Exploring substitutions in a minibinder against a polyketide cyclase

The target is a polyketide cyclase from Streptomyces.

Target sequence: MSWTNTAVIQAPAATVWNIVSDVTSWPDFLPTMQRVTRVDQGPLRLGSSAMVKQPLQRSALWTVTDYEPNTSFVWESHRKNITMTGIHIVKDLGHCCENTLCLEVKGTGARFAKTTMGFMFQRVLVSESKAFARYALQRKAITDGDITERDWKRG

Starting minibinder sequence: MLSRRQRRALRRFKDFMEVVFHVIFDGGSAAEIRQALRHSDELMRDLGLENNPFFQRIRRTLEELLREAQ

Modelled complex:
Amino acid sequence: MSWTNTAVIQAPAATVWNIVSDVTSWPDFLPTMQRVTRVDQGPLRLGSSAMVKQPLQRSALWTVTDYEPNTSFVWESHRKNITMTGIHIVKDLGHCCENTLCLEVKGTGARFAKTTMGFMFQRVLVSESKAFARYALQRKAITDGDITERDWKRG
Amino acid sequence: MLSRRQRRALRRFKDFMEVVFHVIFDGGSAAEIRQALRHSDELMRDLGLENNPFFQRIRRTLEELLREAQ
Repeated sequence: MSWTNTAVIQAPAATVWNIVSDVTSWPDFLPTMQRVTRVDQGPLRLGSSAMVKQPLQRSALWTVTDYEPNTSFVWESHRKNITMTGIHIVKDLGHCCENTLCLEVKGTGARFAKTTMGFMFQRVLVSESKAFARYALQRKAITDGDITERDWKRG
Repeated sequence: MLSRRQRRALRRFKDFMEVVFHVIFDGGSAAEIRQALRHSDELMRDLGLENNPFFQRIRRTLEELLREAQ
């Protein structure tokens, strides 16, 4: 079972990809990410992992299971009763891009997760998609020279 | 601005939902699930939410998980 949100972002795909693939920065702008701590060093790649703390959940290890540079990554968290799969896709449209977030839940606990919290999962994906878009537009403004990093942080 | 009563209610709800997530994702002993059911009933009673569909769905889920754990 899965939940998906796709948004068009008026920013270059590379700008959005750099934000999406820098998972340790997510707590700075995603209210649904309290902490993301990389286990490995360097750029995100196949086999990279991080400990992730989200509201209402215990910290869990997420491991990158598929990686396409500048385009997509998939990571999974294996719990006793469920496997959660997060999918991130940035599709280049030229001057803009599509950012897709997908959550898949499988395992013996999946039906219970759907019935008790499936609505919350959709709301989380919508919230994250909006936050990615807003942050990407701010980073684009800095790159274009319309504002500085200092100006952006002030306001 | 949230009142003291509202902040306490949110804290109780957060704590309860963390247990629900844990039981669904990681499993729980029958004792853990029975305790979660008692906390759910107390919380719903104290907040007047005995008939709230969301809490009823959670309660039914915990009951089914309890049957599987016994």

All structures and binding outcomes here are computational predictions, and none has been measured.

What happens when the binder has asparagine in place of His22, leucine in place of Phe25 and alanine in place of Ile58? This candidate ranks level with the parent sequence, the best design so far, which is replaced only when a candidate ranks better. Asn22 still hydrogen-bonds to target Arg58, through that residue's backbone. Leu25 loses target Met84 and Ala58 hardly reaches target Thr116, but a new salt bridge from binder Asp26 to target Arg58 may compensate.

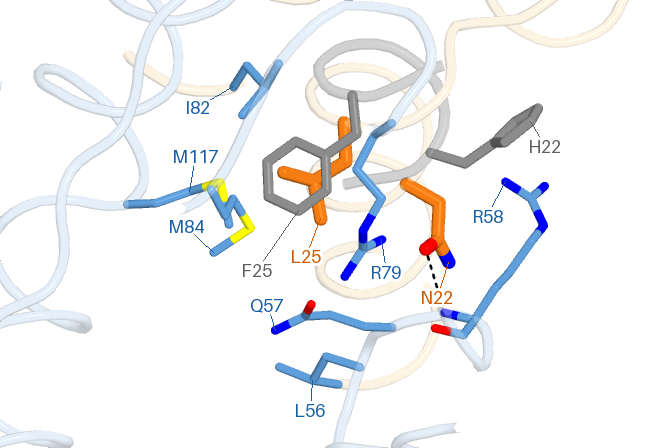
Leucine in place of Phe25 and asparagine in place of His22 near target Arg58, Ile82 and Met84, with old side chains gray, new ones orange and target residues blue. Each close-up shows one of several predicted models, with close polar atoms joined by dashes; the text follows the consensus of the predictions, so the two can differ.

How does a candidate fare with leucine in place of Met17, valine in place of Phe21, alanine in place of Val23 and histidine in place of Leu65? It ranks worse. The Phe21 ring lies against target Leu56, Gln57, Met117 and Met120, whereas valine reaches only Leu56 and Met117. Binder Phe25 also loses target Arg79 and Met84. Thinner hydrophobic packing is a plausible cause, though no substitution is isolated.

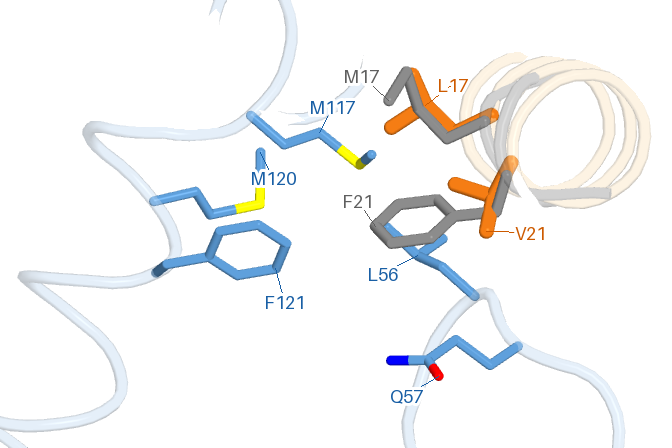
Valine in place of Phe21 and leucine in place of Met17, with target Leu56, Gln57, Met117 and Met120.

What about arginine in place of Lys14, methionine in place of His22 and valine in place of Leu65? Predicted binding is about the same. Met22 rests against target Arg58 without histidine's hydrogen bond, and Val65 still meets target Phe112. Binder Glu64 loses its salt bridge to target Arg111, so neither polar link appears essential.

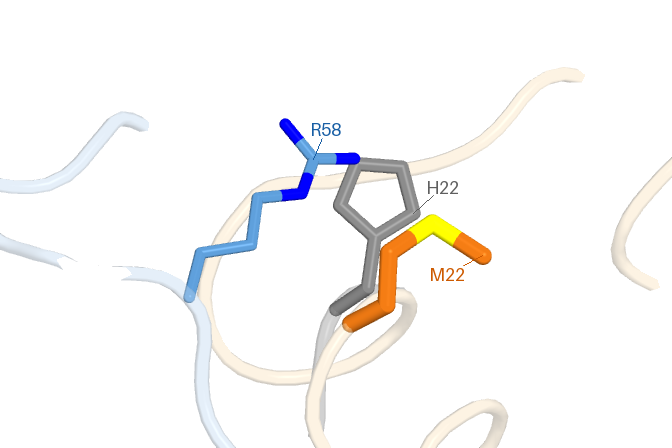
Methionine in place of His22, beside target Arg58.

What comes of aspartate in place of Glu18, isoleucine in place of Phe21 and tryptophan in place of Phe25? The combination is predicted to weaken binding. Tryptophan's larger ring extends to target Phe121, but the shorter Asp18 only grazes target Leu56, and Ile21 gives up target Gln57 and Met120. Binder Ile24 also loses target Ala113 and Thr116, and these losses may outweigh the added reach.

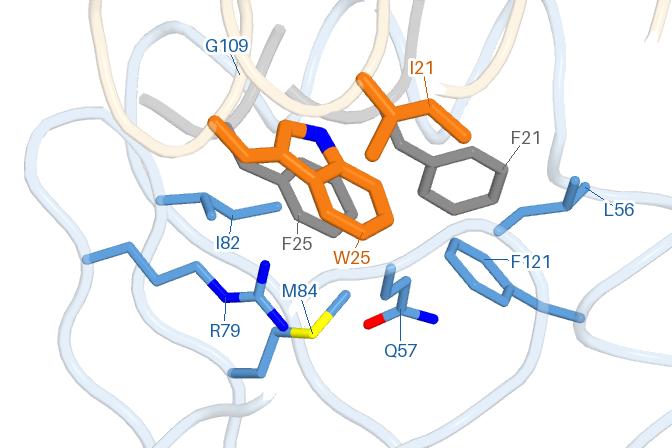
Tryptophan in place of Phe25 and isoleucine in place of Phe21, with target Leu56, Gln57, Ile82 and Phe121.

How about isoleucine in place of Glu18, with asparagine in place of each of Val23, Ile24 and Ile58? This candidate ranks far worse and cannot be placed reliably on the target. In the parent sequence, Ile24 sits against target Phe112, Ala113 and Thr116, and Ile58 also meets Thr116. Asparagine's polar amide is probably a poor substitute for that nonpolar packing, but there are no dependable new contacts to check.

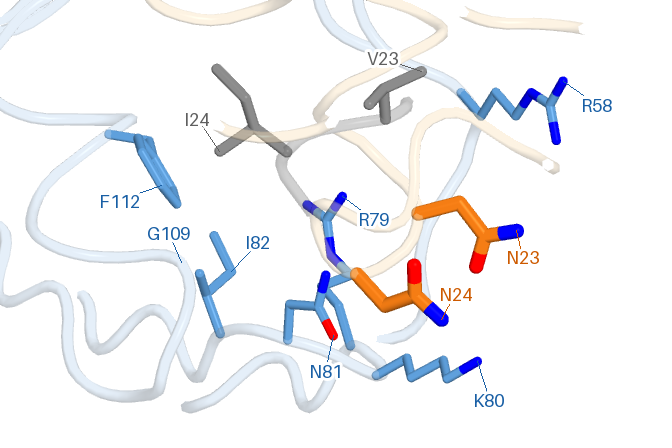
Asparagine in place of Ile24 and Val23, overlaid on the parent sequence's pose near target Asn81, Ile82 and Phe112.

What does arginine in place of Lys14 do alone? The ranking stays essentially where it is. Both side chains are long and positively charged, and both lean on target Leu56 from the binder's first helix.

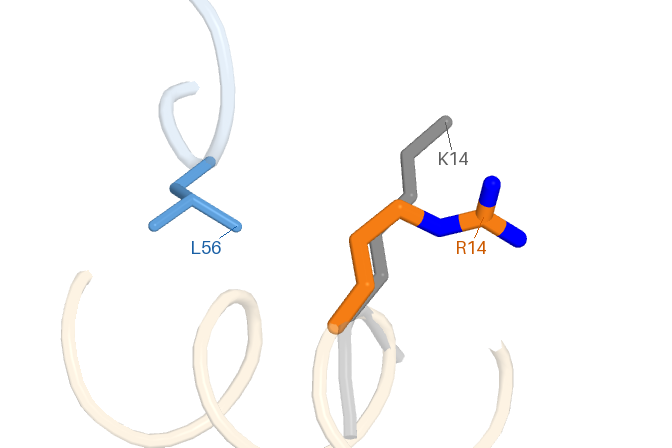
Arginine in place of Lys14, beside target Leu56.

Where does a candidate land with valine in place of Ile24, tryptophan in place of Phe25, phenylalanine in place of Gly27 and serine in place of Glu68? It is inferior by the score. Trp25 reaches target Ala113 and Phe121 but leaves Gln57 and Arg79, and its backbone hydrogen bond to target Asn81 disappears. Ser68 cannot keep the salt bridge to target Arg111. New packing by the loop residue Phe27 on target Asn81 and Gly109 apparently falls short of compensating.

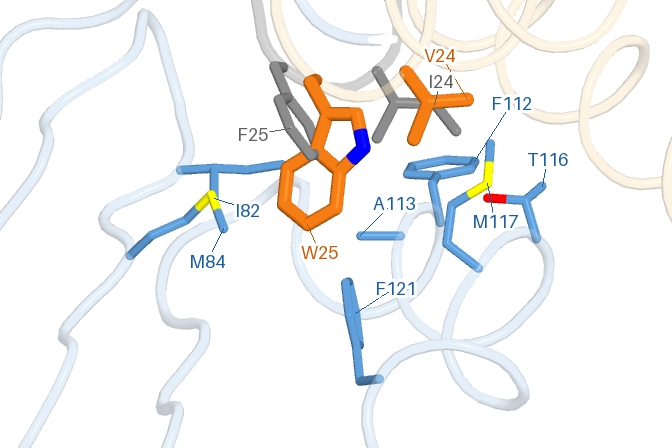
Tryptophan in place of Phe25 and valine in place of Ile24, with target Ile82, Phe112, Ala113 and Phe121.

What is the effect of valine in place of Ile58, in the binder's third helix? Predicted binding hardly changes. The shorter side chain nearly loses touch with target Thr116, while binder Thr61 switches from packing against that residue to hydrogen-bonding with it. Isoleucine's extra carbon seems dispensable.

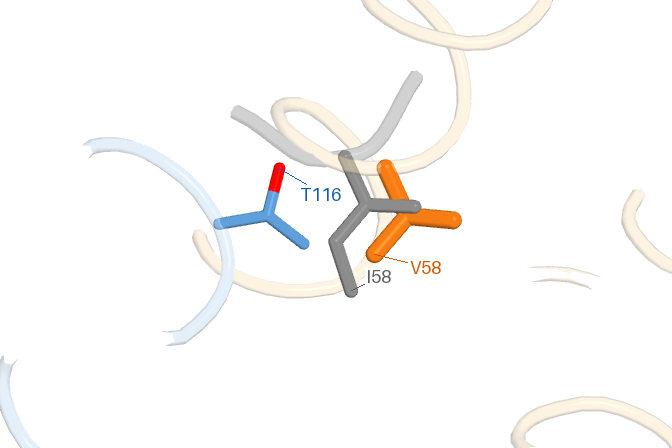
Valine in place of Ile58, beside target Thr116.

And glutamine in place of the binder's Arg57? This candidate ranks alongside the parent sequence. Arginine's hydrogen bond to the backbone of target Thr115 gives way to simple packing on the same residue, suggesting that neither the bond nor the positive charge is crucial.

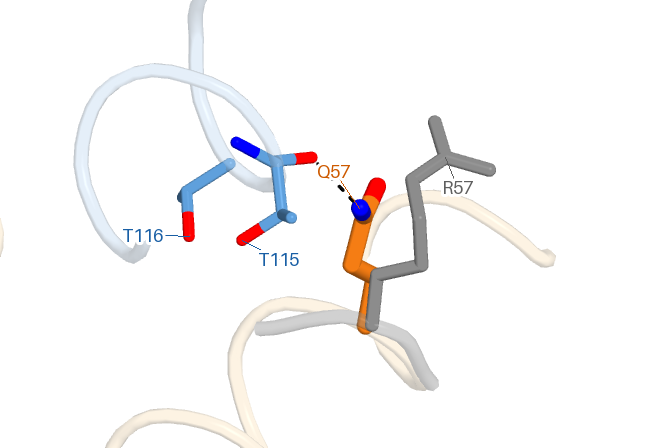
Glutamine in place of Arg57, near target Thr115 and Thr116.

What follows from valine in place of Thr61? The substitution is predicted to strengthen binding, and this candidate becomes the parent sequence. Valine keeps threonine's contacts with target Phe112 and Thr116 and adds Thr115. The two side chains have nearly the same shape, but valine carries a methyl where threonine has a hydroxyl. It probably suits this spot because it packs beside the aromatic ring without pulling a polar group out of water.

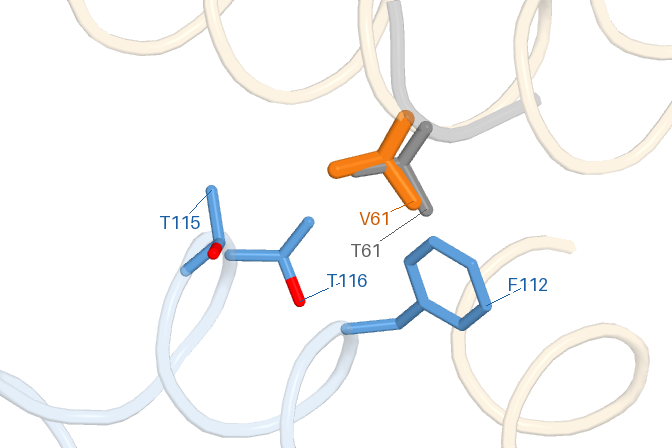
Valine in place of Thr61, with target Phe112, Thr115 and Thr116.

How does the new parent sequence respond to arginine in place of Lys14, aspartate in place of Glu18 and leucine in place of Phe25? Binding is predicted to diminish sharply. Leu25 picks up target Gln57 but loses Arg79, Met84 and the backbone hydrogen bond to Asn81. Asp18 stays on target Leu56, while Arg14 only brushes it. Leucine and arginine are each tolerated in earlier candidates, so the cause may lie in Asp18 or the combination.

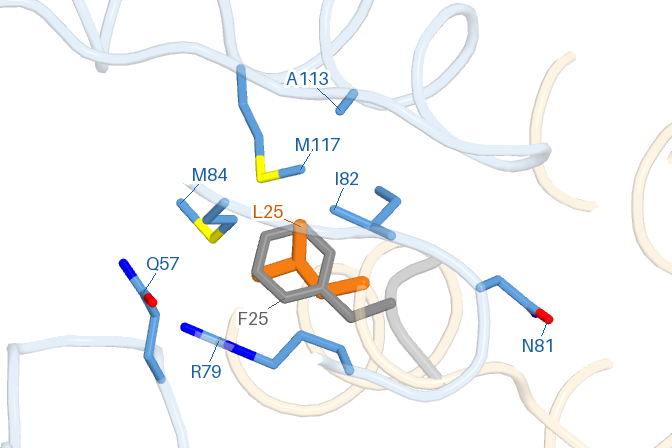
Leucine in place of Phe25, with target Gln57, Arg79, Asn81 and Met84.

What if leucine in place of Phe25 comes with phenylalanine in place of His22 and tyrosine in place of Phe54? The result is roughly a tie. Leu25 sheds the same contacts as before, and Phe22 lies against target Arg58 without a hydrogen bond. Tyr54 keeps target Phe119 and adds packing and a backbone hydrogen bond at target Thr116, which may offset those losses.

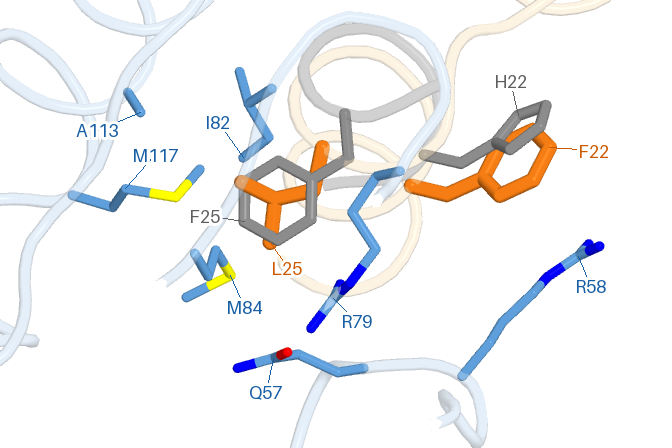
Leucine in place of Phe25 and phenylalanine in place of His22, with target Arg58, Ile82 and Met117.

What do glycine in place of Asn51, histidine in place of Phe54 and arginine in place of Glu68 do together? They are predicted to boost binding, and all three enter the parent sequence. His54 stays against target Phe119 and hydrogen-bonds to the backbone of target Thr116, which phenylalanine's ring cannot do. Gly51, in a loop, makes no lasting target contact. Arg68 still touches target Phe112 but puts a positive charge near target Arg111, which loses its salt bridges to binder positions 64 and 68. The contacts therefore do not fully explain the gain.

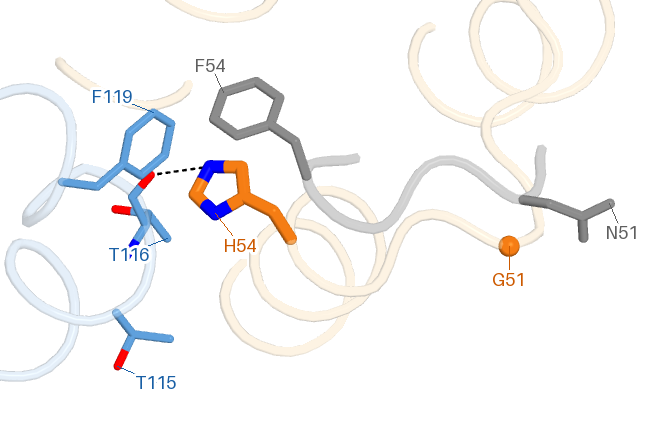
Histidine in place of Phe54 and glycine in place of Asn51, with target Thr115, Thr116 and Phe119.

How does arginine in place of Lys14 behave in this background? It makes no appreciable difference to the ranking. Arginine takes over lysine's contact with target Leu56, and the parent sequence keeps its lysine.

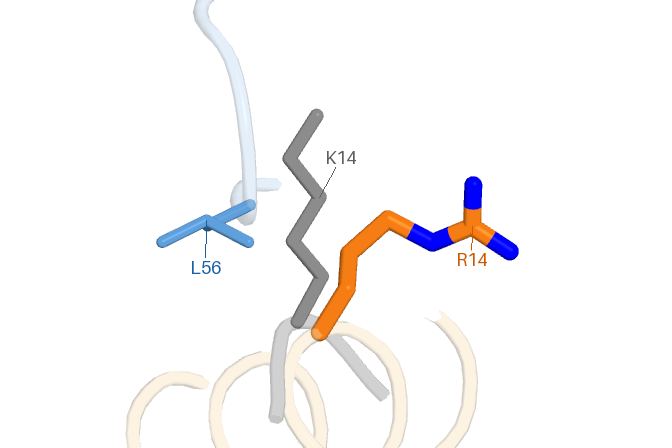
Arginine in place of Lys14, next to target Leu56.

What happens with threonine in place of Val20, serine in place of Ile24, tryptophan in place of Asp26 and glutamine in place of Gly27? The candidate is far inferior by the score, and its position on the target is uncertain. In the parent sequence, Ile24 nestles among target Gly109, Phe112, Ala113 and Thr116, and Asp26 forms a salt bridge with target Arg79. Small, polar serine probably cannot fill the first role, and uncharged tryptophan cannot fill the second.

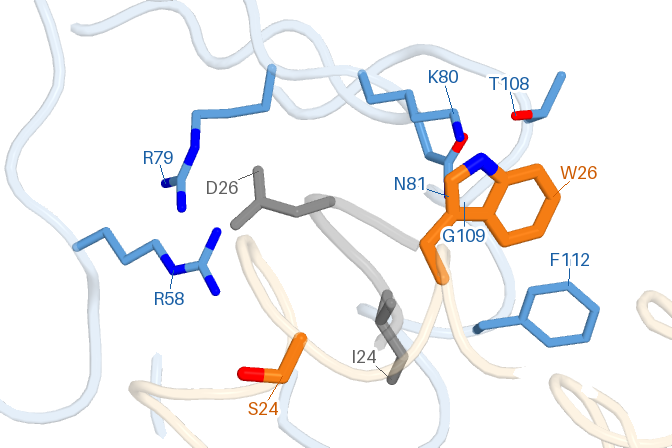
Serine in place of Ile24 and tryptophan in place of Asp26, overlaid on the parent sequence's pose near target Arg79, Asn81 and Phe112.

What about phenylalanine in place of Ile24, leucine in place of Phe25, threonine in place of Val61 and tyrosine in place of Leu65? This set is predicted to weaken binding greatly. Phe24 meets only target Met117, abandoning isoleucine's site on the target helix, perhaps because the ring is too bulky. Leu25 loses target Met84 and Met117, while Tyr65 remains on target Phe112. Thr61 loses target Thr115 and undoes an earlier favorable substitution.

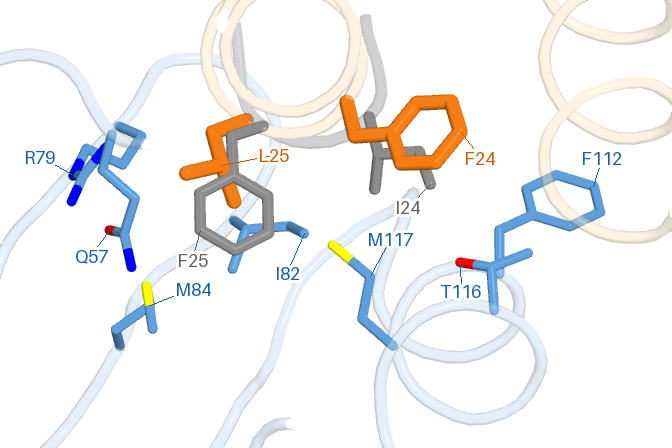
Phenylalanine in place of Ile24 and leucine in place of Phe25, with target Met84, Phe112, Thr116 and Met117.

Where does alanine in place of Val20 leave the design? It ranks worse. Valine only skims target Met117, and alanine has no consistent target contact. Binder Asp26 also loses its salt bridge to target Arg79. Val20 may help position the first helix, since its direct contact seems too slight to explain the result.

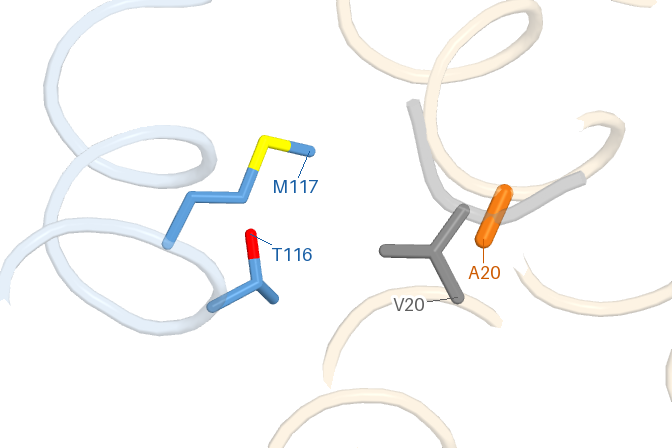
Alanine in place of Val20, near target Thr116 and Met117.

How does a candidate do with tyrosine in place of Phe13, arginine in place of Lys14 and valine in place of both Ile24 and Ile58? It is superior by the score, and all four substitutions are kept. Tyr13 reaches target Met120, where phenylalanine has no stable contact. Val24 holds target Phe112 and Ala113 and gains Met117, while giving up Gly109, Thr116 and a hydrogen bond to Asn81. Binder Val20 now joins Val58 against target Thr116, and Arg14 stays on target Leu56. Since Arg14 and Val58 are each neutral alone in earlier backgrounds, Tyr13 or the repacking around Val24 may be responsible, but neither is isolated.

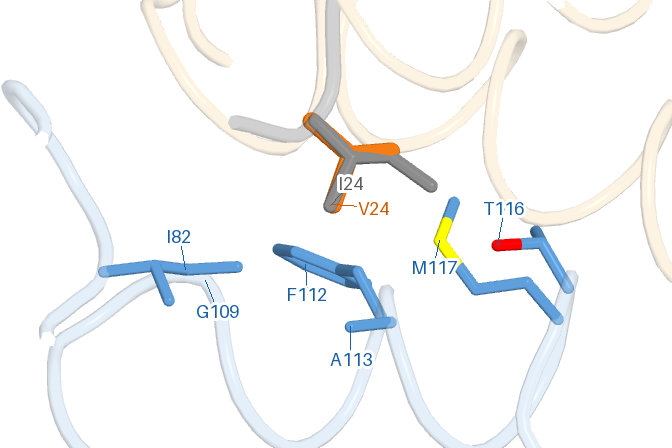
Valine in place of Ile24, with target Phe112, Ala113, Thr116 and Met117.

That candidate is the best overall, ranking far better than the starting design and with a confidently predicted interface.

Final sequence: MLSRRQRRALRRYRDFMEVVFHVVFDGGSAAEIRQALRHSDELMRDLGLEGNPHFQRVRRVLEELLRRAQ

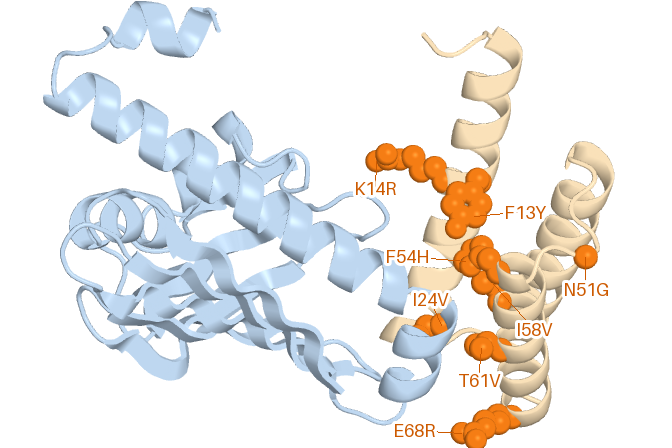
The whole final complex, with the target pale blue, the binder pale orange and side chains that differ from the start as orange spheres.

The predictions favor a mostly hydrophobic face built from the binder's first and third helices. On the first, Phe21 spans target Leu56, Gln57, Met117 and Met120, while Phe25 covers target Ile82, Met84 and Met117 and bonds through its backbone to Asn81. Binder position 24 suits valine or isoleucine against target Phe112 and Ala113. Valine is preferred to alanine at position 20, and Tyr13 may usefully extend the face toward target Met120.

On the third helix, the clearest preference is valine over threonine at position 61, against target Phe112, Thr115 and Thr116. The best design also has histidine at position 54 beside target Phe119, although its hydrogen bond does not persist there. Binder positions 14, 22, 57 and 58 appear more forgiving, and salt bridges to target Arg111 seem optional.

The predictions disfavor polar or bulky aromatic residues at binder position 24, smaller side chains at 21, tryptophan at 25 and the replacements tried for Glu18, while leucine at 25 appears only in candidates that tie or rank far worse. These warnings all come from combined substitutions, so each is less certain than the preferences for valine at positions 20 and 61.